Biochemist: The target is the cellobiose-specific IIB component of a Clostridiaceae PTS system: MVNILLVCNAGMSTSILVEKMKKAAAEKGIEAKIWALSSVEAKKTKEEVDVVLVAPQLKFAAKDIQNSFKDKPLGVIDMRIYGTIDGVGALEQAVNLIK

The starting design is a 94-residue minibinder: GPIVVEAIPYKNGKPYYHIELFQEKKGGPVTLYVYSVDKELKVPKAKLDKDGLATIKFKTAKEALKYLKKYFPKAYKQIMKQLKKKLLKEILNQ

Computed backbone of the complex, before any changes:
Amino acid sequence: MVNILLVCNAGMSTSILVEKMKKAAAEKGIEAKIWALSSVEAKKTKEEVDVVLVAPQLKFAAKDIQNSFKDKPLGVIDMRIYGTIDGVGALEQAVNLIK
Amino acid sequence: GPIVVEAIPYKNGKPYYHIELFQEKKGGPVTLYVYSVDKELKVPKAKLDKDGLATIKFKTAKEALKYLKKYFPKAYKQIMKQLKKKLLKEILNQ
């Protein structure tokens, strides 16, 4: 089970990206929990997180978000992935951040 | 809570740019985010940075919507549909 948290402003495109990531995980046979939180909610969450993806509009807050997930891999979602709502690409980015 | 509405207009069957309006508190300032894989996209009163992101702040939602209507009319139409849908949902849930 891989716990993938997206940190974003929580809009419609983020919900679509999460759903596309879930479909990609199922097709690849990857057991994953994938969800999205605002930066405020992310700093308060008690849920288990293996990797964090930060939406590009929050890239300047990435270091602050990292402080809430000190020993977890974190990356800013690639602009081409985010701008085209590429669920496969986002899942691959998350998996590649995990050693 | 925060209000988020967005538009993803297509060109040649592919997403062309992605626009997000973010308002943290109702009636307050609005931030417009423009994401583009096309670095040639013109964003009046802003520039796309090296990552393809432009940010514009407006004092009111009305000013942000005026900007969208003038410079990004396809995005404006998509965002207005979302705003109407959110308003209707709030009315029906009361």
């Amino acid at each position: 089970m891989v716990n993938i948290l997206l940190v974003c402003n929580a809009g419609m495109s983020t919900s679509i990206l999460v759903e596309k990531m879930k479909k990609a995980a199922a097709e690849k046979g990857i057991e994953a929990k994938i969800w999205a939180l605002s930066s405020v909610e992310a700093k308060k969450t008690k849920e288990e997180v293996d990797v964090v993806l930060v939406a590009p509009q929050l890239k300047f807050a990435a270091k602050d978000i990292q402080n809430s997930f000190k020993d977890k891999p974190l990356g800013v979602i690639d602009m081409r992935i985010y701008g085209t709502i590429d669920g496969v690409g986002a899942l691959e980015q998350a998996v590649n951040l995990i050693k | 809570g925060p209000i988020v509405v967005e538009a993803i207009p297509y060109k040649n069957g592919k997403p062309y740019y992605h626009i997000e309006l973010f308002q943290e508190k109702k009636g307050g300032p609005v931030t417009l985010y423009v994401y583009s894989v096309d670095k040639e996209l013109k964003v009046p009163k802003a520039k796309l940075d090296k990552d393809g992101l432009a940010t514009i702040k407006f004092k009111t939602a009305k000013e942000a919507l005026k900007y969208l209507k003038k410079y990004f009319p396809k995005a404006y139409k998509q965002i207005m549909k979302q705003l109407k849908k959110k308003l209707l949902k709030e009315i029906l849930n009361q």

Where do they meet?

Structural biologist: The binder's strands cover target residues Asn9 to Ser13, Pro56, Gln57 and much of Met79 to Ile85, while an acidic loop reaches target Lys59. All structures and binding effects here are predictions from computed interfaces, not measurements.

Biochemist: The first candidate combines I8T, Y35Q and D51E. What do those binder positions touch?

Structural biologist: Ile8 contacts target Ile85, Tyr35 lies against Pro56, Met79 and Tyr82 and hydrogen-bonds to Gln57, and Asp51 pairs with Lys59. The candidate ranks worse than its parent, the best design so far. Its pose is uncertain, though lost nonpolar surface may contribute.

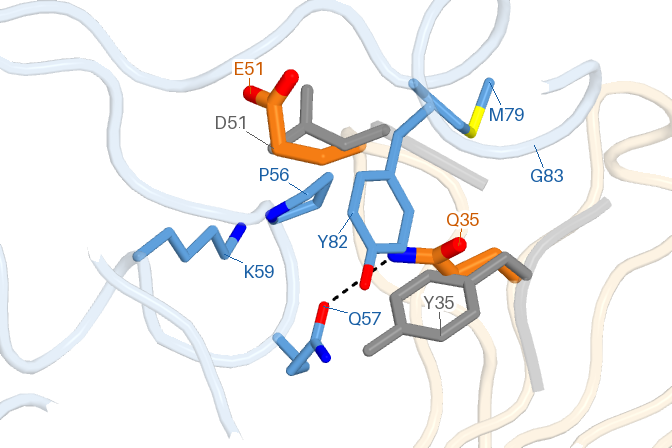
Y35Q and D51E, with old side chains gray and new ones orange, near target Gln57, Lys59, Met79 and Tyr82 in blue. Throughout, dashed lines are the polar contacts of just the one model drawn; the text goes by what most predictions agree on, which may be fewer bonds.

Biochemist: What about E6N, H18D and Y33L?

Structural biologist: Glu6 hydrogen-bonds to the target backbone at Met12 and Ser13, His18 bonds to Ser13, and Tyr33 touches Gln57. Predicted binding is reduced. No reliable pose emerges, so disrupted bonding around Ser13 is only a guess.

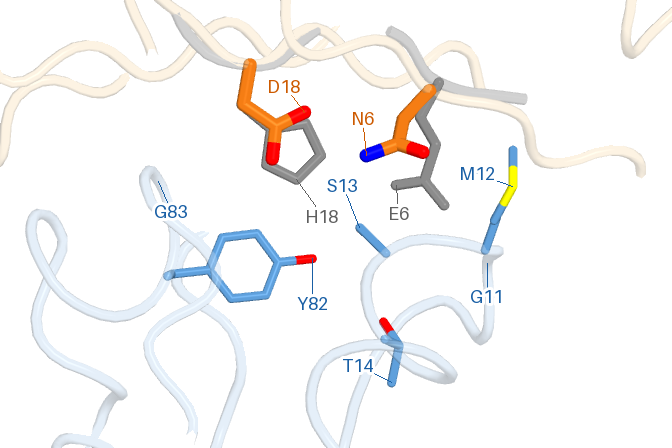
E6N and H18D, overlaid on the parent's pose, near target Met12, Ser13 and Tyr82.

Biochemist: And P15H, H18A and S36T?

Structural biologist: Pro15 meets target Thr84, His18 meets Ser13 and Tyr82, and Ser36 grazes Met79. This scores below the parent and cannot be placed confidently. Replacing His18 is again a suspect, but never in isolation.

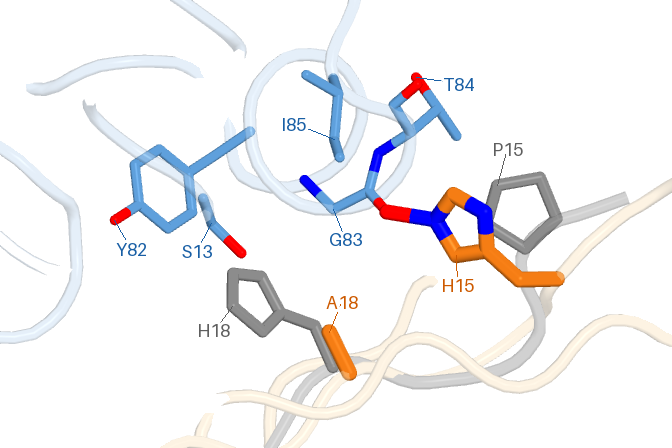
P15H and H18A beside target Ser13, Tyr82 and Thr84.

Biochemist: How do E20H, V37Q and L53W fare?

Structural biologist: Glu20 hydrogen-bonds to target Asn9 and Gln57, Val37 touches Arg80, and Leu53 skims Pro56, Gln57 and Lys59. Predicted affinity decreases. Losing Glu20's bonds could matter, but the geometry is too uncertain to tell.

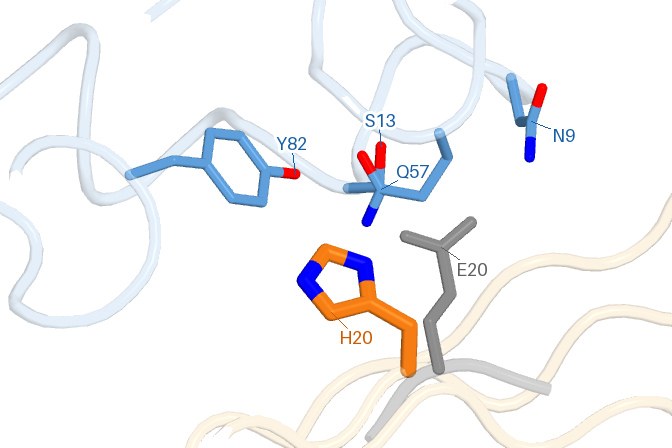
E20H among target Asn9, Ser13, Gln57 and Tyr82.

Biochemist: What does P15I do alone?

Structural biologist: Pro15 rests against target Thr84. With isoleucine, predicted affinity increases, and this becomes the parent. Ile15 reaches both Thr84 and Ile85, and binder Ile8 gains target Met12 and Ser13. A branched, strand-friendly side chain probably fits this patch better, outweighing the lost bonds from His18 to Ser13 and Glu20 to Gln57.

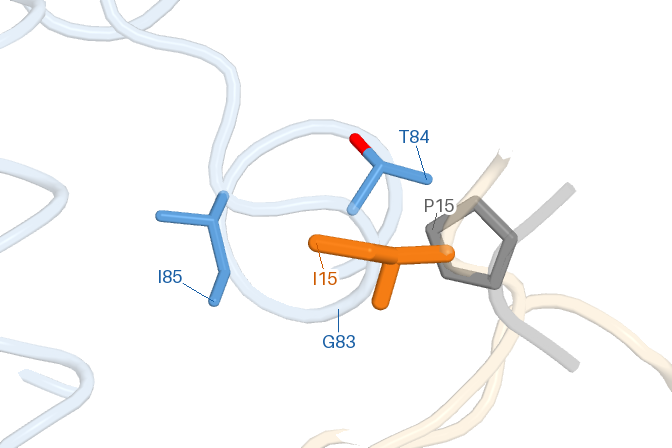
P15I beside target Gly83, Thr84 and Ile85.

Biochemist: And Y35W?

Structural biologist: Tyr35 hydrogen-bonds to target Gln57 and leans on Met79 and Tyr82. The candidate is a poorer predicted binder. Tryptophan keeps those neighbours without the bond, and binder Ile8 loses its packing, suggesting that the larger ring shifts the sheet.

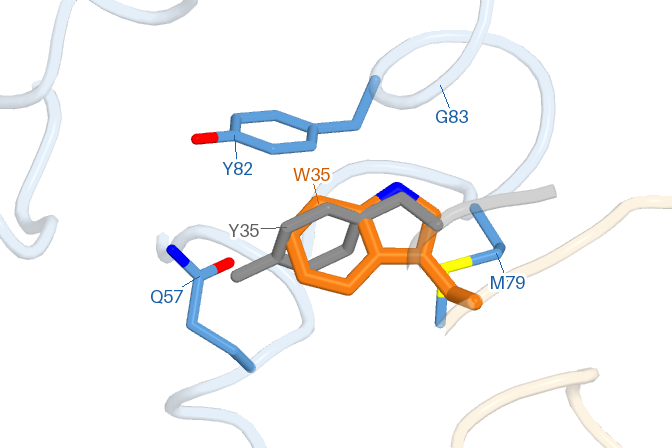
Y35W among target Gln57, Met79 and Tyr82.

Biochemist: What happens with V4T, E6D and L32V?

Structural biologist: Val4 touches target Asn9 and Gly11, Glu6 bonds to Met12 and Ser13, and Leu32 has no lasting contact. Predicted binding is improved, and all three carry forward. Thr4 adds hydrogen bonds to the target backbone at Asn9 and Ala10, while the shorter Asp6 preserves glutamate's bonds. Small polar groups seem to suit this exposed backbone, though no substitution earns individual credit.

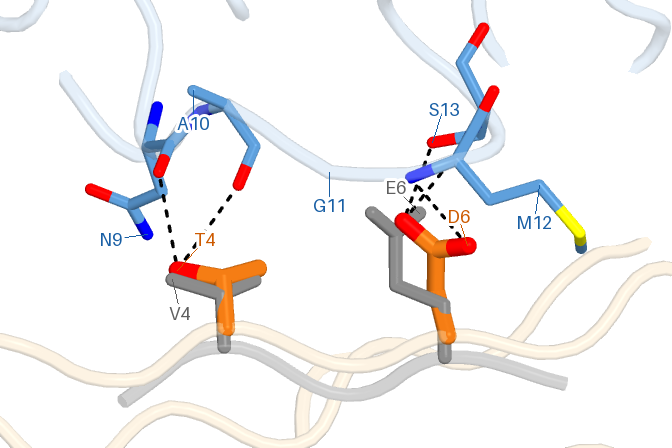
E6D and V4T along target Asn9 to Ser13.

Biochemist: How about Y35M with L48R?

Structural biologist: Tyr35 engages target Gln57, Met79 and Tyr82, while Leu48 has no steady partner. Predicted binding is essentially unchanged, so the parent stays. Met35 gives up Gln57 but retains Met79 and Tyr82. Nonpolar packing may supply much of this position's value, unless Arg48 masks a loss.

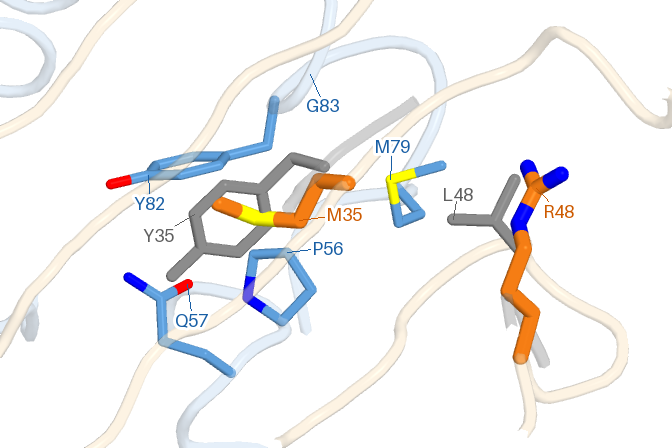
Y35M and L48R, with target Gln57, Met79 and Tyr82.

Biochemist: And L48R with Y16N?

Structural biologist: Tyr16 only brushes target Gly83, and Leu48 makes no regular contact. This ranks better and becomes the parent. Neither replacement adds contacts; binder Val37 trades target Thr84 for Met79, and His18 loses a bond to Gly83's backbone. These contacts do not explain the gain.

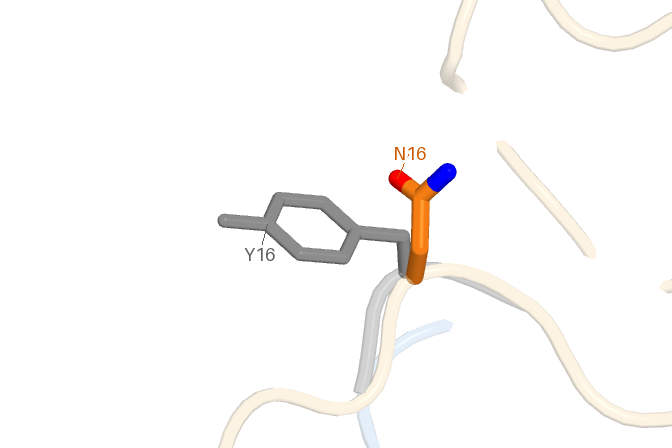
Y16N, with no target residue close enough to draw.

Biochemist: What follows from Y33E and V37Y?

Structural biologist: Tyr33 lies against target Gln57, and Val37 against Met79 and Arg80. Predicted affinity decreases sharply, with no trustworthy pose. Either swapping a ring for a charge or crowding the binder's loop might be responsible.

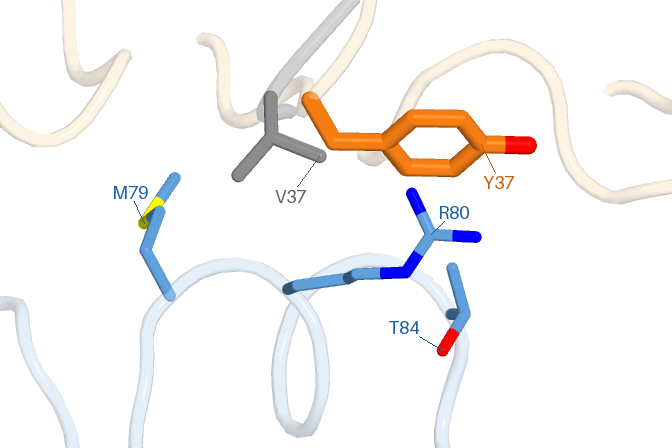
V37Y near target Met79, Arg80 and Thr84.

Biochemist: And Y33Q with Y35W?

Structural biologist: Both tyrosines touch target Gln57, and Tyr35 also meets Met79 and Tyr82. This scores far below the parent. Gln33 still reaches Gln57, but Trp35 leaves Gln57 and Tyr82 for Arg80, Gly83 and Thr84, and binder Glu20 loses its Gln57 bond. Tryptophan again looks too bulky, although Gln33 may contribute.

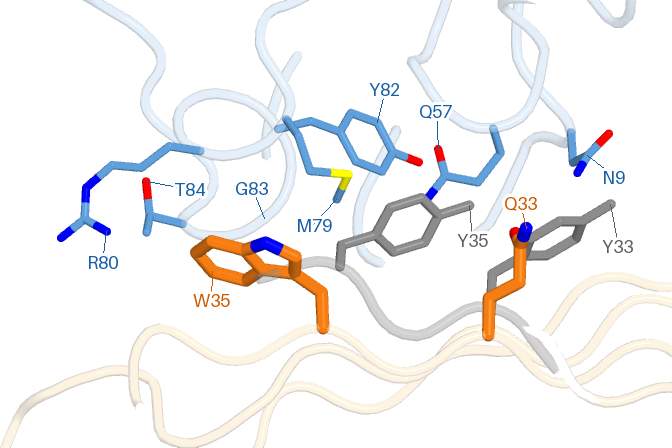
Y35W and Y33Q near target Gln57, Met79, Arg80 and Tyr82.

Biochemist: What about Y17L?

Structural biologist: Tyr17 makes only glancing contact with target Gly83. The candidate ranks worse. Leu17 has no steady contact, and binder Thr4's backbone partner switches from target Ala10 to Asn9. The cause is unclear; tyrosine might support the binder's own fold.

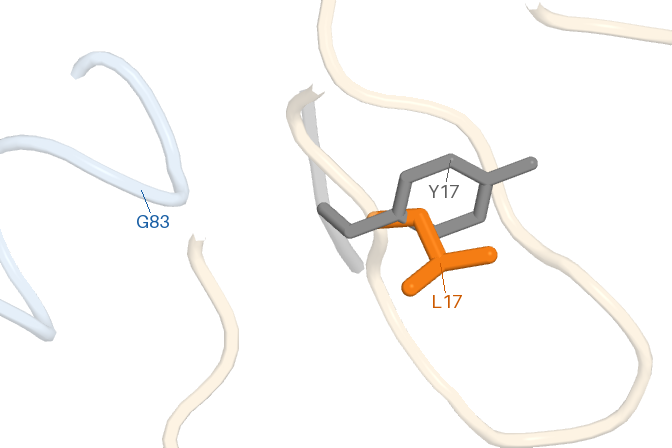
Y17L near target Gly83.

Biochemist: How do I8T and V37M compare with the parent?

Structural biologist: Ile8 spans target Met12, Ser13 and Ile85, while Val37 meets Met79 and Arg80. Predicted binding is greatly reduced, and the pose is unresolved. Threonine may be too small and polar to bridge Met12 and Ile85, but both I8T candidates carry other substitutions.

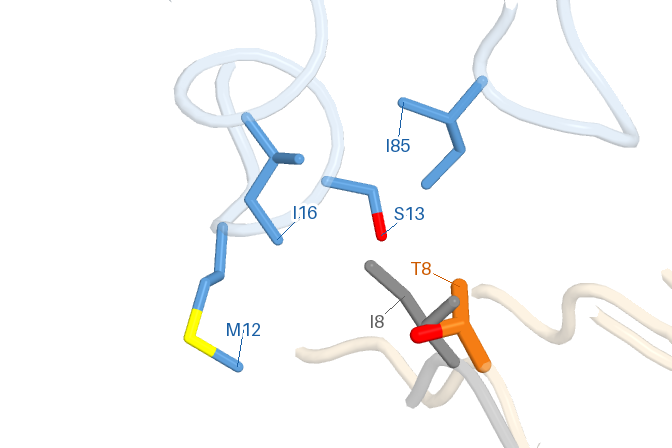
I8T among target Met12, Ser13, Ile16 and Ile85.

Biochemist: And the charge reversal K50E?

Structural biologist: Lys50 occupies a binder loop without consistently touching the target. The candidate ranks about level and is not kept. Glu50 finds no partner either, so charge here probably matters little.

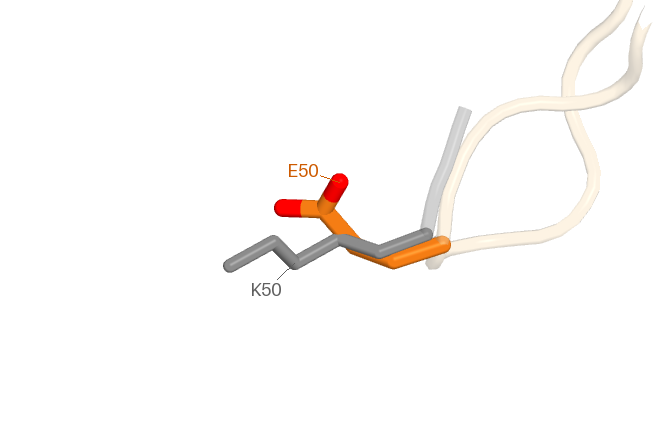
K50E, with no target residue within drawing range.

Biochemist: What do T4V, E20F and Y35F do?

Structural biologist: Thr4 hydrogen-bonds to target Ala10's backbone, Glu20 to Asn9 and Gln57, and Tyr35 to Gln57. This is a much poorer predicted binder, with no dependable placement. None of the new side chains can make those bonds, which plausibly leaves polar target groups unsatisfied.

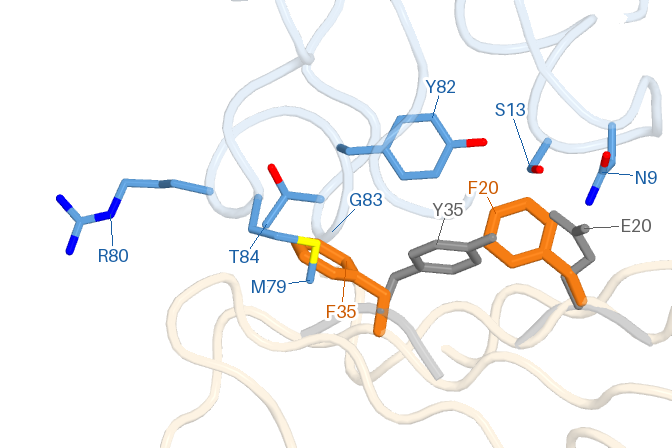
Y35F and E20F, overlaid on the parent's pose, near target Asn9, Met79 and Tyr82.

Biochemist: And D6F, Y35L and V37D?

Structural biologist: Asp6 bonds to target Met12 and Ser13, Tyr35 bonds to Gln57, and Val37 touches Met79 and Arg80. The combination ranks far worse. Phe6 reaches target Ile16 and Ile85, Leu35 meets Pro56, Met79 and Tyr82, and Asp37 forms a salt bridge with Arg80. These apparently cannot repay the lost hydrogen bonds and binder Ile8's reduced packing.

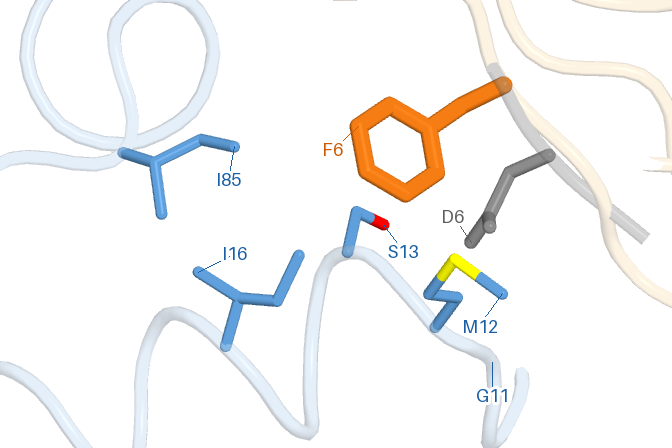
D6F beside target Met12, Ser13, Ile16 and Ile85.

Biochemist: What about I15P, Y35M and R48L?

Structural biologist: Ile15 covers target Thr84 and Ile85, Tyr35 bonds to Gln57, and Arg48 lacks a stable partner. Predicted affinity decreases. Pro15 loses Ile85, and Met35 keeps tyrosine's neighbours without the bond. Given the earlier P15I result, restoring proline is a likely contributor.

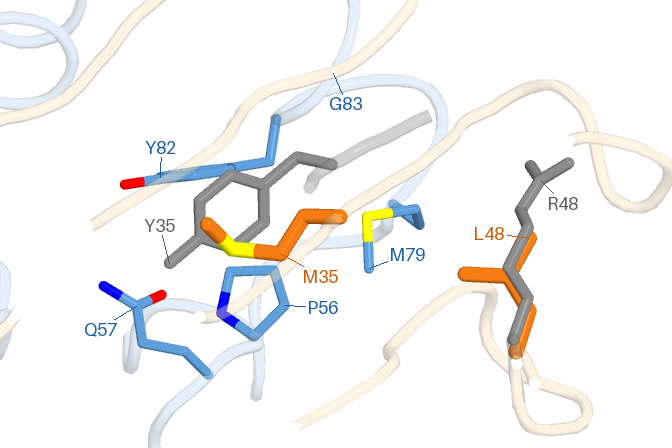
Y35M and R48L, with target Gln57, Met79 and Tyr82.

Biochemist: And P9L?

Structural biologist: Binder Pro9, in the first strand, has no persistent target contact. The candidate scores above the parent and is kept. Leu9 has none either, but binder Asp6 gains target Gly11, Leu53 gains Pro56, and Asp51 loses its Lys59 salt bridge. Removing proline may let the strand settle differently.

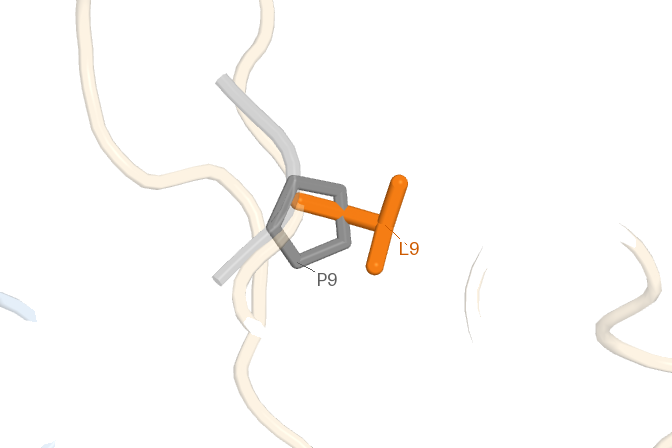
P9L, with no target residue near enough to show.

Biochemist: Which design is best overall?

Structural biologist: That candidate, carrying V4T, E6D, P9L, P15I, Y16N, L32V and L48R. It ranks far better than the start, with a confident predicted interface: GPITVDAILYKNGKINYHIELFQEKKGGPVTVYVYSVDKELKVPKAKRDKDGLATIKFKTAKEALKYLKKYFPKAYKQIMKQLKKKLLKEILNQ

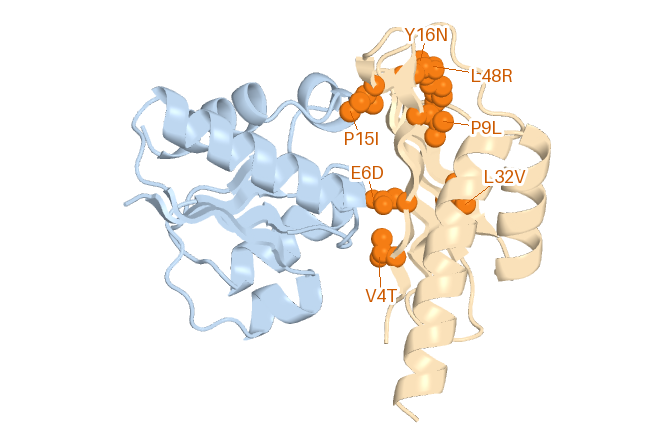
The final complex, with the target pale blue, the binder pale orange and substituted side chains as orange spheres.

Biochemist: So what does this target want?

Structural biologist: The predictions favor hydrogen bonding flanked by compact nonpolar packing. On the binder, small polar Thr4 and acidic Asp6 meet the target backbone between Ala10 and Ser13, Glu20 links target Asn9 and Gln57, and His18 bonds to target Tyr82's backbone. Branched Ile8 and Ile15 cover target Met12, Thr84 and Ile85. Binder Tyr33 meets Gln57, Val37 meets Arg80, and Asp49 pairs with Lys59. Position 35 suits tyrosine, or perhaps methionine, against target Met79 and Tyr82. Outside the direct contacts, leucine is favored over proline at binder position 9, and tyrosine over leucine at 17.

The predictions disfavor tryptophan at 35 and proline at 15. Less certainly, because the substitutions come in groups, they argue against phenylalanine at 6 or 20, threonine at 8, larger or charged residues at 37, and replacing His18 or Tyr33.